The target is GrpB, a protein from bacteria of the order Bacillales, and the sequence here may cover just one domain of it.

Target sequence: MNILRKGEVCSYNEKWALLFTEEAEKLNLILRNEIVCIYHIGSTSFPGLKAKPIIDIMAVVKVINIVDKYNIKMQEIGYEPKGENGIFGRRYFQKGGDHRTHHVHINQIGSYEIKRHLAFRDYLRL

The binder is a nanobody of 120 residues, numbered sequentially along the chain rather than by an antibody scheme.

Starting design: QVQLQESGGGLVQPGGSLRLSCAASGSISSLYSMGWYRQDPGKGRELVALIYRDGRLNYAGSVKGRFTISRDNAKNTVYLEMSSLKPEDTAVYYCNAVLIIDGIILVNFWGQGTQVTVSS

Predicted starting complex, target first:
Amino acid sequence: MNILRKGEVCSYNEKWALLFTEEAEKLNLILRNEIVCIYHIGSTSFPGLKAKPIIDIMAVVKVINIVDKYNIKMQEIGYEPKGENGIFGRRYFQKGGDHRTHHVHINQIGSYEIKRHLAFRDYLRL
Amino acid sequence: QVQLQESGGGLVQPGGSLRLSCAASGSISSLYSMGWYRQDPGKGRELVALIYRDGRLNYAGSVKGRFTISRDNAKNTVYLEMSSLKPEDTAVYYCNAVLIIDGIILVNFWGQGTQVTVSS
């Protein structure tokens, strides 16, 4: 088995925007009390761009520490809570186990991580 | 960029009825859902009812059969008909609107809230 084949890129799938919308609604129902907005980020958010078929989502919340109260509800829809997972003040969730389908990045309003993700996304859309 | 105007709250006896309304205005072409949340003192907001642009409905279990959400598309207004009201329905009721923009951004908007009090 060739380890260099991991993370294979696919042609853009028109369903990725719909998959984002469906998942964002589930997250909004769980966390709506805290959610300000939810963004489709990462390579699958760019129409026509080849990408790994993983839906990356950024949710912006009022108070990051309150998100931990919802870990059980997140698990009930298939997410593994990963805590900060290397980025201070973030909450990170992954869905799909070895066959990842979604990553969720939750950041508190005002976080630099929000500006970083959006600046990169906006740059690539130009 | 979305304004929500709520009305219809008040004081009612147990078993009574109220109708809440919420009119949406502003940049509403991306409107995905509208509905109601409620909040007890010291708690977070909890779902009451939602109506989606495609007509799907979502009710909290505690209000099914007693509350009905509906929409007047011409006025961009949603209504919550509340019947068989119980003291535990006492809360501030917040109108909520959700926009999804270009399939890439979900944004919540909230009204200022209206008090519903069910008391004998």

The site on the target combines a helical face, including T21, A24, E25, N28 and L29, with a loop carrying R32, N33 and I35 and a strand running from V36 to H40. All structures and outcomes here are computed, and none is measured in an experiment. Each candidate carries one mutation in the binder and is compared with the current lead, which at the outset is the starting design.

L to A at position 106: keep or toss, binding-wise? Toss; predicted binding worsens sharply. The binder's L106, in CDR3, packs against target A24, N28 and I38 and forms a backbone hydrogen bond with I38. With alanine, no reliable bound arrangement emerges. A methyl group is probably too short to bridge the helix and strand as leucine does.

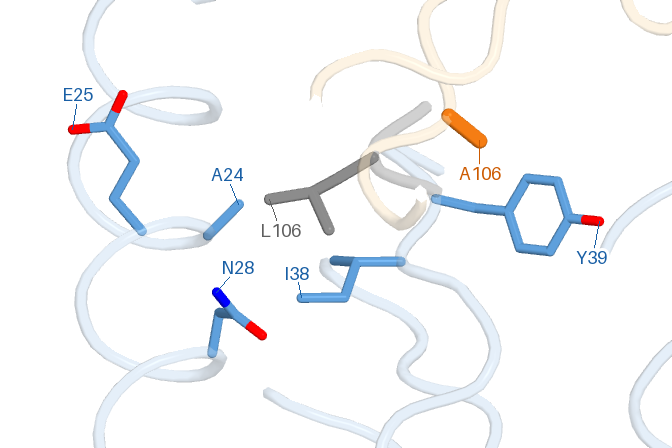
L to A at position 106 beside target A24, N28 and I38, with the old side chain gray, the new one orange and target residues blue. Throughout, dashed lines are the polar contacts of just the one model drawn; the discussion ignores those that don't recur across predictions.

Can you tell me whether L to G at position 106 improves or worsens binding to the target? It is predicted to worsen it greatly. Glycine removes the side chain that rests on target A24, N28 and I38, and the binder's placement becomes uncertain. Both glycine and alanine can still make backbone hydrogen bonds, so the missing hydrophobic bulk is the likely shared problem.

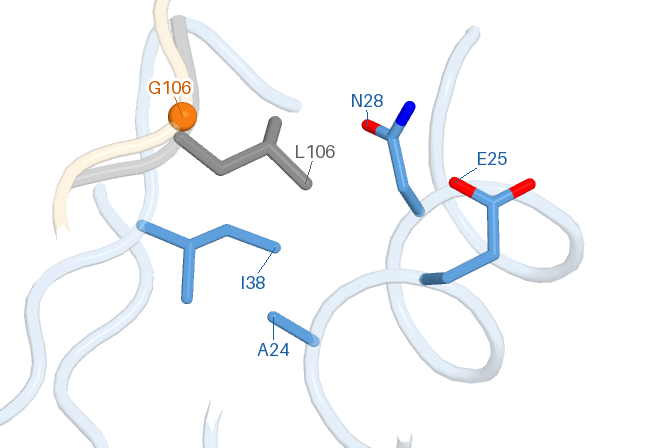
L to G at position 106, laid onto the earlier design's pose, near target A24, N28 and I38.

Does V to G at position 107 make this a better binder? No, a far worse one, by prediction. The binder's V107, in CDR3, only grazes target V36 and C37, yet the glycine candidate has no dependable docked position. Valine favors an extended backbone, so it may brace its neighbors against the target strand in a way that flexible glycine cannot.

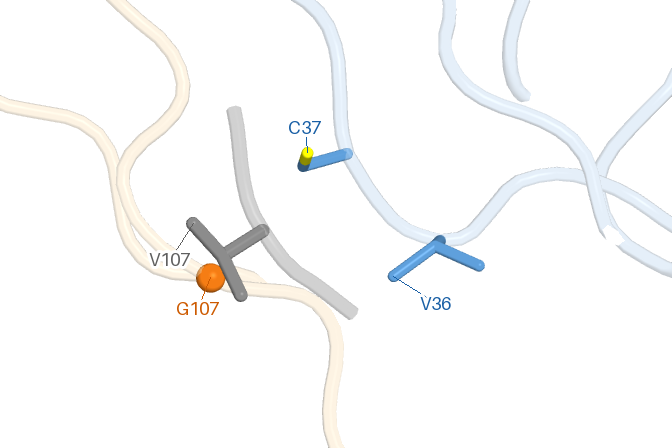
V to G at position 107, laid onto the earlier design's pose, near target V36 and C37.

Any binding benefit from L to G at position 50? None; it is a predicted liability. The binder's L50, in CDR2, lightly brushes target E25, L29 and R32, and with glycine the complex cannot be modelled with confidence. Such faint contacts explain little, though leucine may also support the binder's own surface.

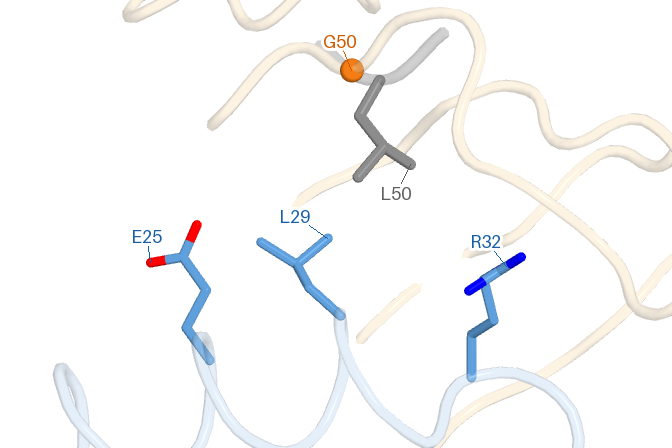
L to G at position 50, with target E25, L29 and R32.

N to E at position 108: keep or toss, binding-wise? Toss; binding is expected to be much weaker. The binder's N108, in CDR3, hydrogen-bonds to target N28 and pairs backbone to backbone with V36. The glutamate candidate finds no convincing fit. Glutamate is longer, negatively charged and unable to donate a side-chain hydrogen bond, any of which could upset this polar contact.

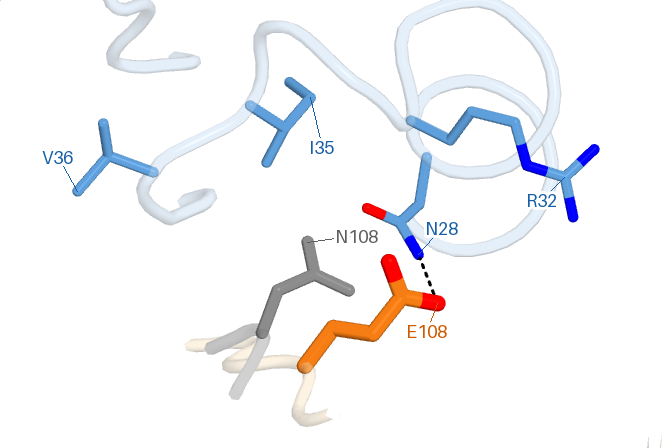
N to E at position 108, with target N28, R32, I35 and V36.

Can you tell me whether I to L at position 105 improves or worsens binding to the target? It improves predicted binding, and this candidate becomes the current lead. The binder's I105, in CDR3, packs against target Y39, while leucine reaches both Y39 and C37. Moving the branch point one carbon outward may help it lie across the strand.

The framework contacts shift too. Binder R45 and W110 gain packing against target N33, while R45 loses its backbone hydrogen bond to that residue, and binder Y37 loses its hydrogen bond and packing with target R32. The gain therefore cannot be assigned to any one contact.

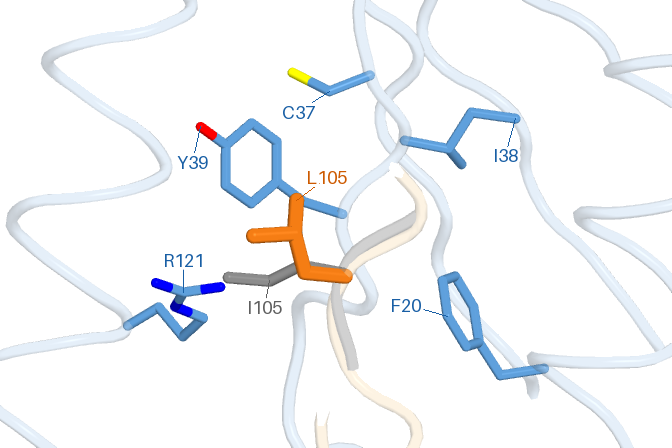
I to L at position 105, with target F20, C37, I38 and Y39.

Does L to P at position 106 make this a better binder? No, the prediction is for a much poorer one. Leucine's packing on target A24, N28 and I38 gives way to an unresolved complex. Proline has little reach, like alanine and glycine, and it also lacks the backbone NH that could pair with I38.

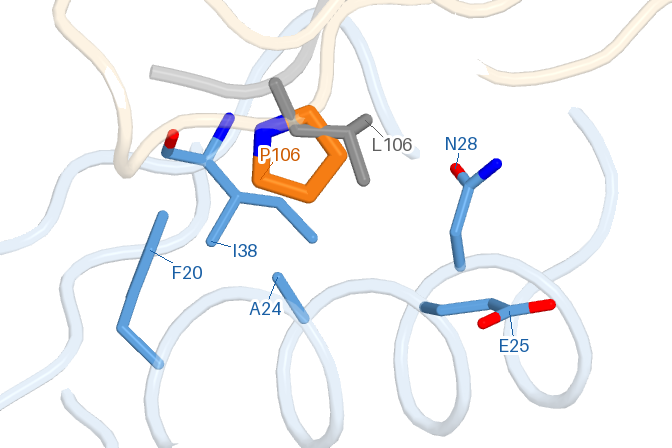
L to P at position 106, laid onto the earlier design's pose, near target A24, N28 and I38.

Any binding benefit from N to S at position 108? None; it carries a heavy predicted cost. In the current lead, binder N108 hydrogen-bonds to target N28 and to the backbone of I35, alongside its backbone pairing with V36. Serine yields no trustworthy model of the complex. It is polar, but its short hydroxyl side chain probably cannot span the partners that an amide can.

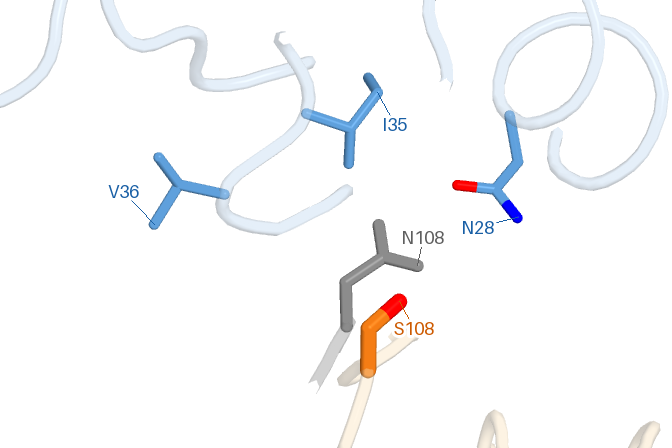
N to S at position 108, with target N28, I35 and V36.

L to Y at position 105: keep or toss, binding-wise? Either; predicted binding is about the same, and leucine stays. Tyrosine packs against the same target residues, C37 and Y39, and binder V107 picks up packing on C37. The position seems to have room for an aromatic ring without rewarding the extra size.

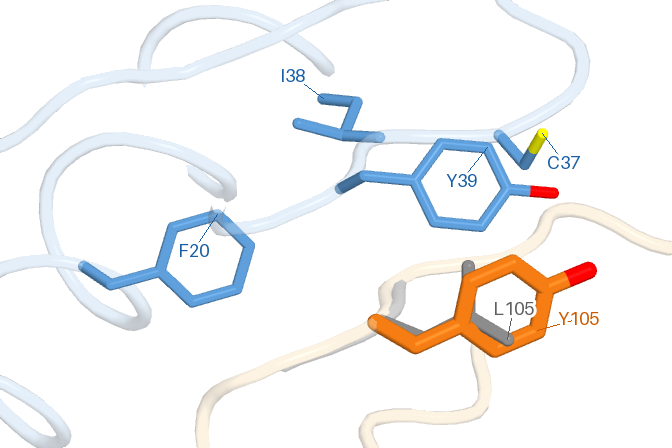
L to Y at position 105, with target F20, C37, I38 and Y39.

Can you tell me whether Y to W at position 52 improves or worsens binding to the target? It worsens it substantially in the prediction. The binder's Y52, in CDR2, both packs against target E25 and hydrogen-bonds to it. With tryptophan, the bound position is left in doubt. Its larger ring carries a hydrogen-bond donor in a different place, which may not line up with the carboxylate.

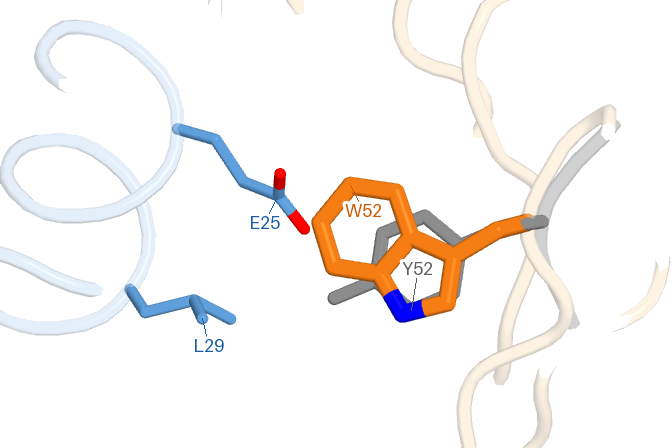
Y to W at position 52, laid onto the earlier design's pose, near target E25 and L29.

Does R to M at position 56 make this a better binder? No, it is expected to be far worse. The binder's R56, in CDR2, has only a glancing contact with target E25, but the methionine candidate does not dock convincingly. Methionine keeps a long side chain and drops the positive charge, so lost attraction to E25 is a plausible cause, though that contact alone does not establish it.

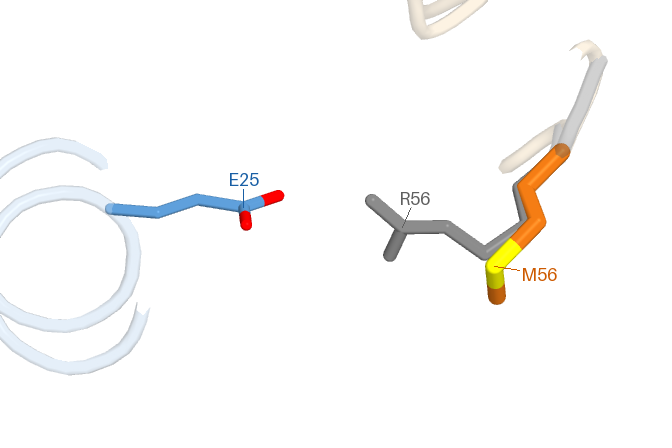
R to M at position 56, laid onto the earlier design's pose, near target E25.

Any binding benefit from Y to H at position 52? None; predicted binding falls steeply. In place of tyrosine's packing and hydrogen bond with target E25, there is no well-defined complex. Histidine is aromatic and can donate a hydrogen bond, but it is shorter. Taken with tryptophan, this suggests that the exact reach of tyrosine's hydroxyl matters.

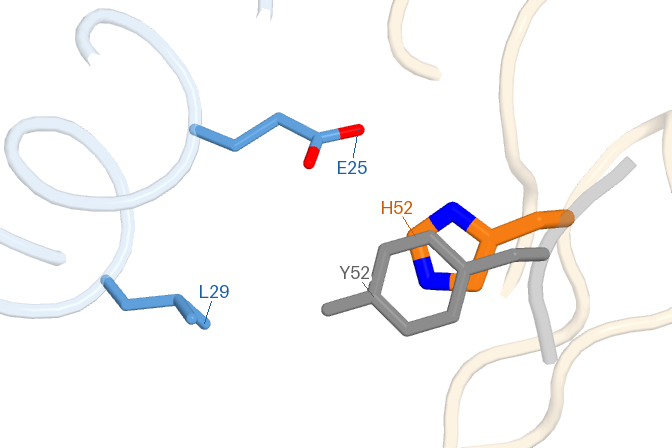
Y to H at position 52, with target E25 and L29.

V to A at position 98: keep or toss, binding-wise? Toss; the computed loss of binding is large. The binder's V98, early in CDR3, just skims target N28, and alanine leaves the docking unsettled. So light a contact does not account for the result. Valine may instead help hold CDR3 in shape.

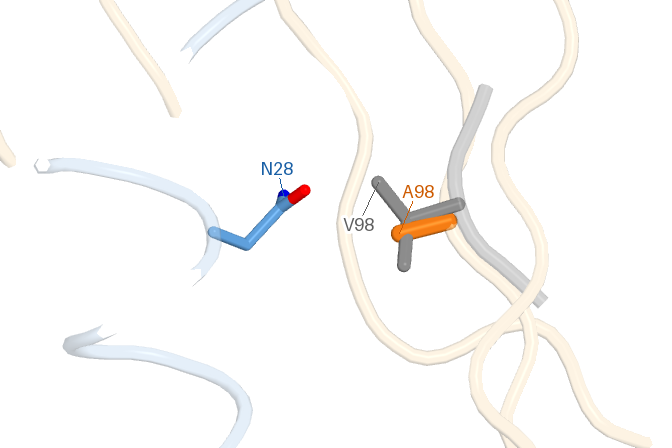
V to A at position 98, with target N28.

Can you tell me whether I to P at position 104 improves or worsens binding to the target? It is predicted to worsen it severely. The binder's I104, in CDR3, packs against target H40 and shares a backbone hydrogen bond with it. No secure placement is found with proline, whose ring restricts the backbone and removes its NH. That probably disrupts pairing at this end of the target strand.

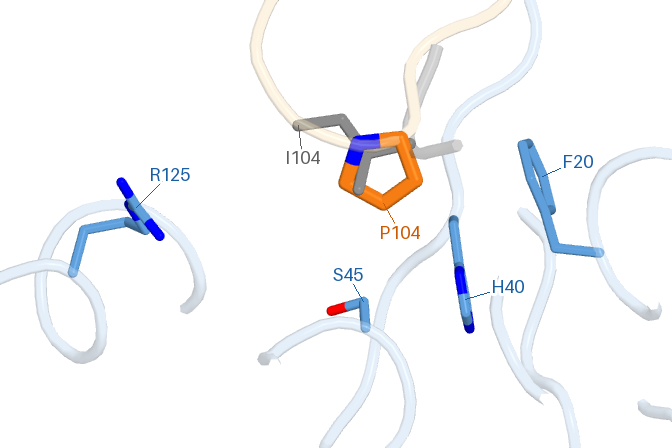
I to P at position 104, with target F20, H40, S45 and R125.

Does S to Y at position 33 make this a better binder? Yes, a much better one by prediction, and it takes over as the current lead, keeping L105. The binder's S33, in CDR1, makes no consistent contact with the target, whereas tyrosine hydrogen-bonds to target N28. The ring appears to carry a hydroxyl across a gap that serine cannot span. The gain comes even though binder L105 loses its packing on target C37 in this model.

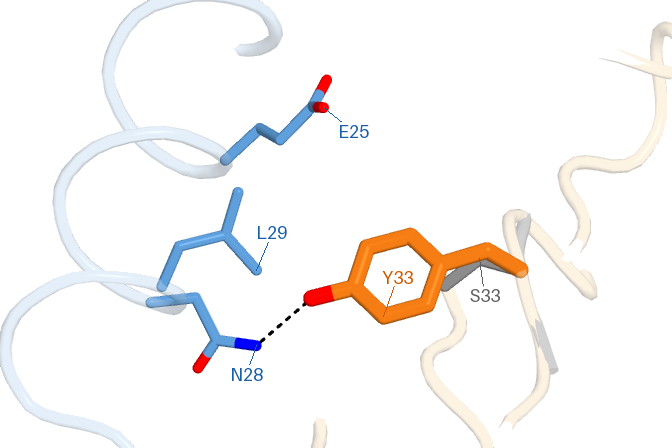
S to Y at position 33, with target E25, N28 and L29.

Any binding benefit from N to D at position 108? None; it is a major predicted liability. Binder N108 bonds to target N28 and the backbones of I35 and V36, while aspartate gives no credible bound model. Aspartate is almost the same size, but replaces the amide's donor group with a charged oxygen. Together with glutamate and serine, it points to a need for a neutral donor of the right length.

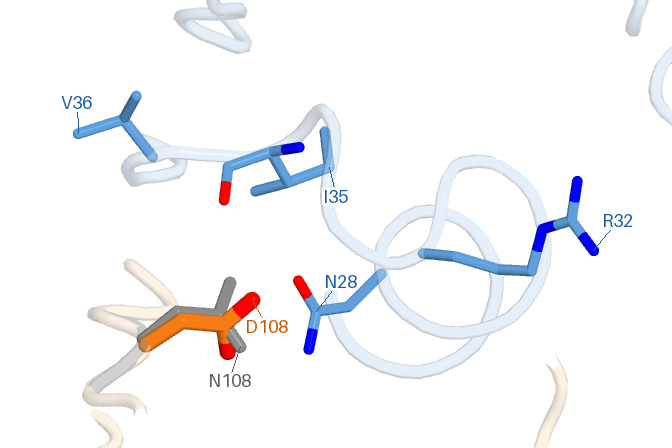
N to D at position 108, laid onto the earlier design's pose, near target N28, R32, I35 and V36.

Y to P at position 33: keep or toss, binding-wise? Toss; predicted binding worsens. Proline gives up the hydrogen bond to target N28 and makes only marginal contact with target R32. Next door, binder Y32 loses its packing on T21 and E25 and its hydrogen bond to E25, suggesting that CDR1 is displaced. Binder I100 and L106 gain packing on target E25, and binder G103 gains a backbone hydrogen bond to T21, but these apparently do not compensate.

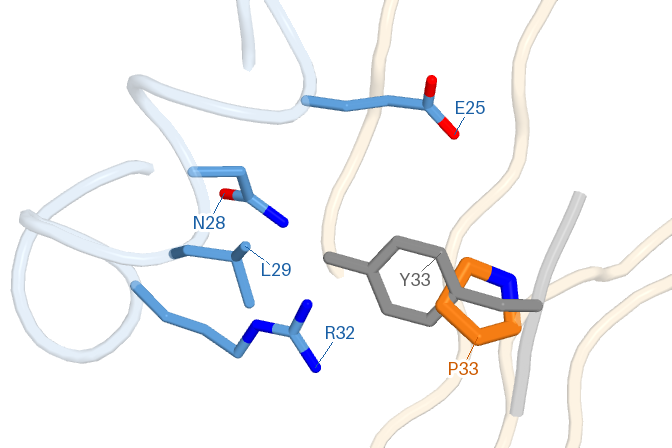
Y to P at position 33, with target E25, N28, L29 and R32.

Can you tell me whether I to T at position 104 improves or worsens binding to the target? It improves it in the prediction, and this candidate becomes the current lead. Threonine keeps the backbone hydrogen bond with target H40 but loses isoleucine's packing there, and binder G103 loses a backbone hydrogen bond to H40. These contacts do not explain the gain. Threonine may preserve a strand-friendly branched shape while sitting more comfortably in polar surroundings, which would fit proline's poor showing if the backbone is what counts here.

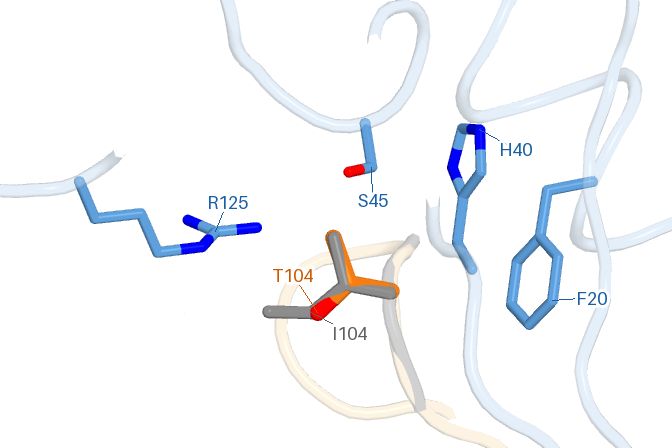
I to T at position 104, with target F20, H40, S45 and R125.

The best design overall carries three mutations: I to L at position 105, S to Y at position 33 and I to T at position 104. It is predicted to bind far better than the starting design, and its interface is modelled with confidence.

Final design: QVQLQESGGGLVQPGGSLRLSCAASGSISSLYYMGWYRQDPGKGRELVALIYRDGRLNYAGSVKGRFTISRDNAKNTVYLEMSSLKPEDTAVYYCNAVLIIDGTLLVNFWGQGTQVTVSS

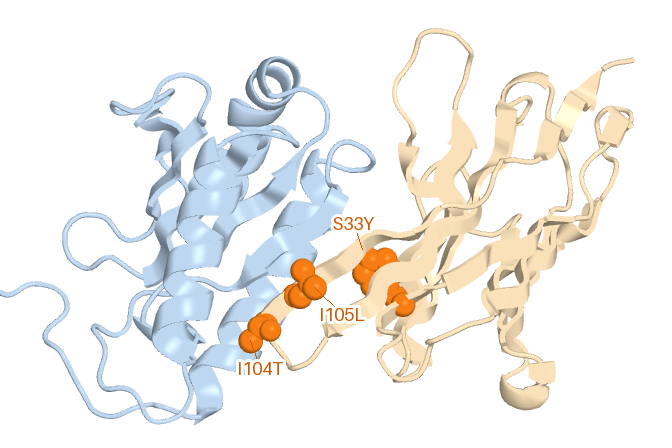
The whole final complex, with the target pale blue, the binder pale orange and the side chains that differ from the start as orange spheres.

The predictions favor a binder whose CDR3 runs alongside the target strand, with binder positions 104, 106 and 108 pairing through the backbone with target H40, I38 and V36. Along that stretch, they favor threonine over isoleucine at 104 and leucine or tyrosine at 105, which covers target C37 and Y39 in the final model. Position 106 wants leucine's hydrophobic bulk between helix and strand, and 108 wants asparagine's neutral amide for target N28 and the I35 backbone.

Against the helix, the predictions favor tyrosines at binder positions 33 and 52, hydrogen-bonding to target N28 and E25 respectively. Binder Y32 and I100 also contact the helix, and framework residues Y37, R45 and W110 meet the target loop at R32 and N33, though no mutation tests these.

The changes to avoid, by the same predictions, are proline at 33, 104 or 106, small side chains at 106, acids or serine at 108, and tryptophan or histidine at 52. Light contact is no guarantee that a position is free to change: the models also favor keeping binder L50, V98 and V107 at full size and R56 positively charged.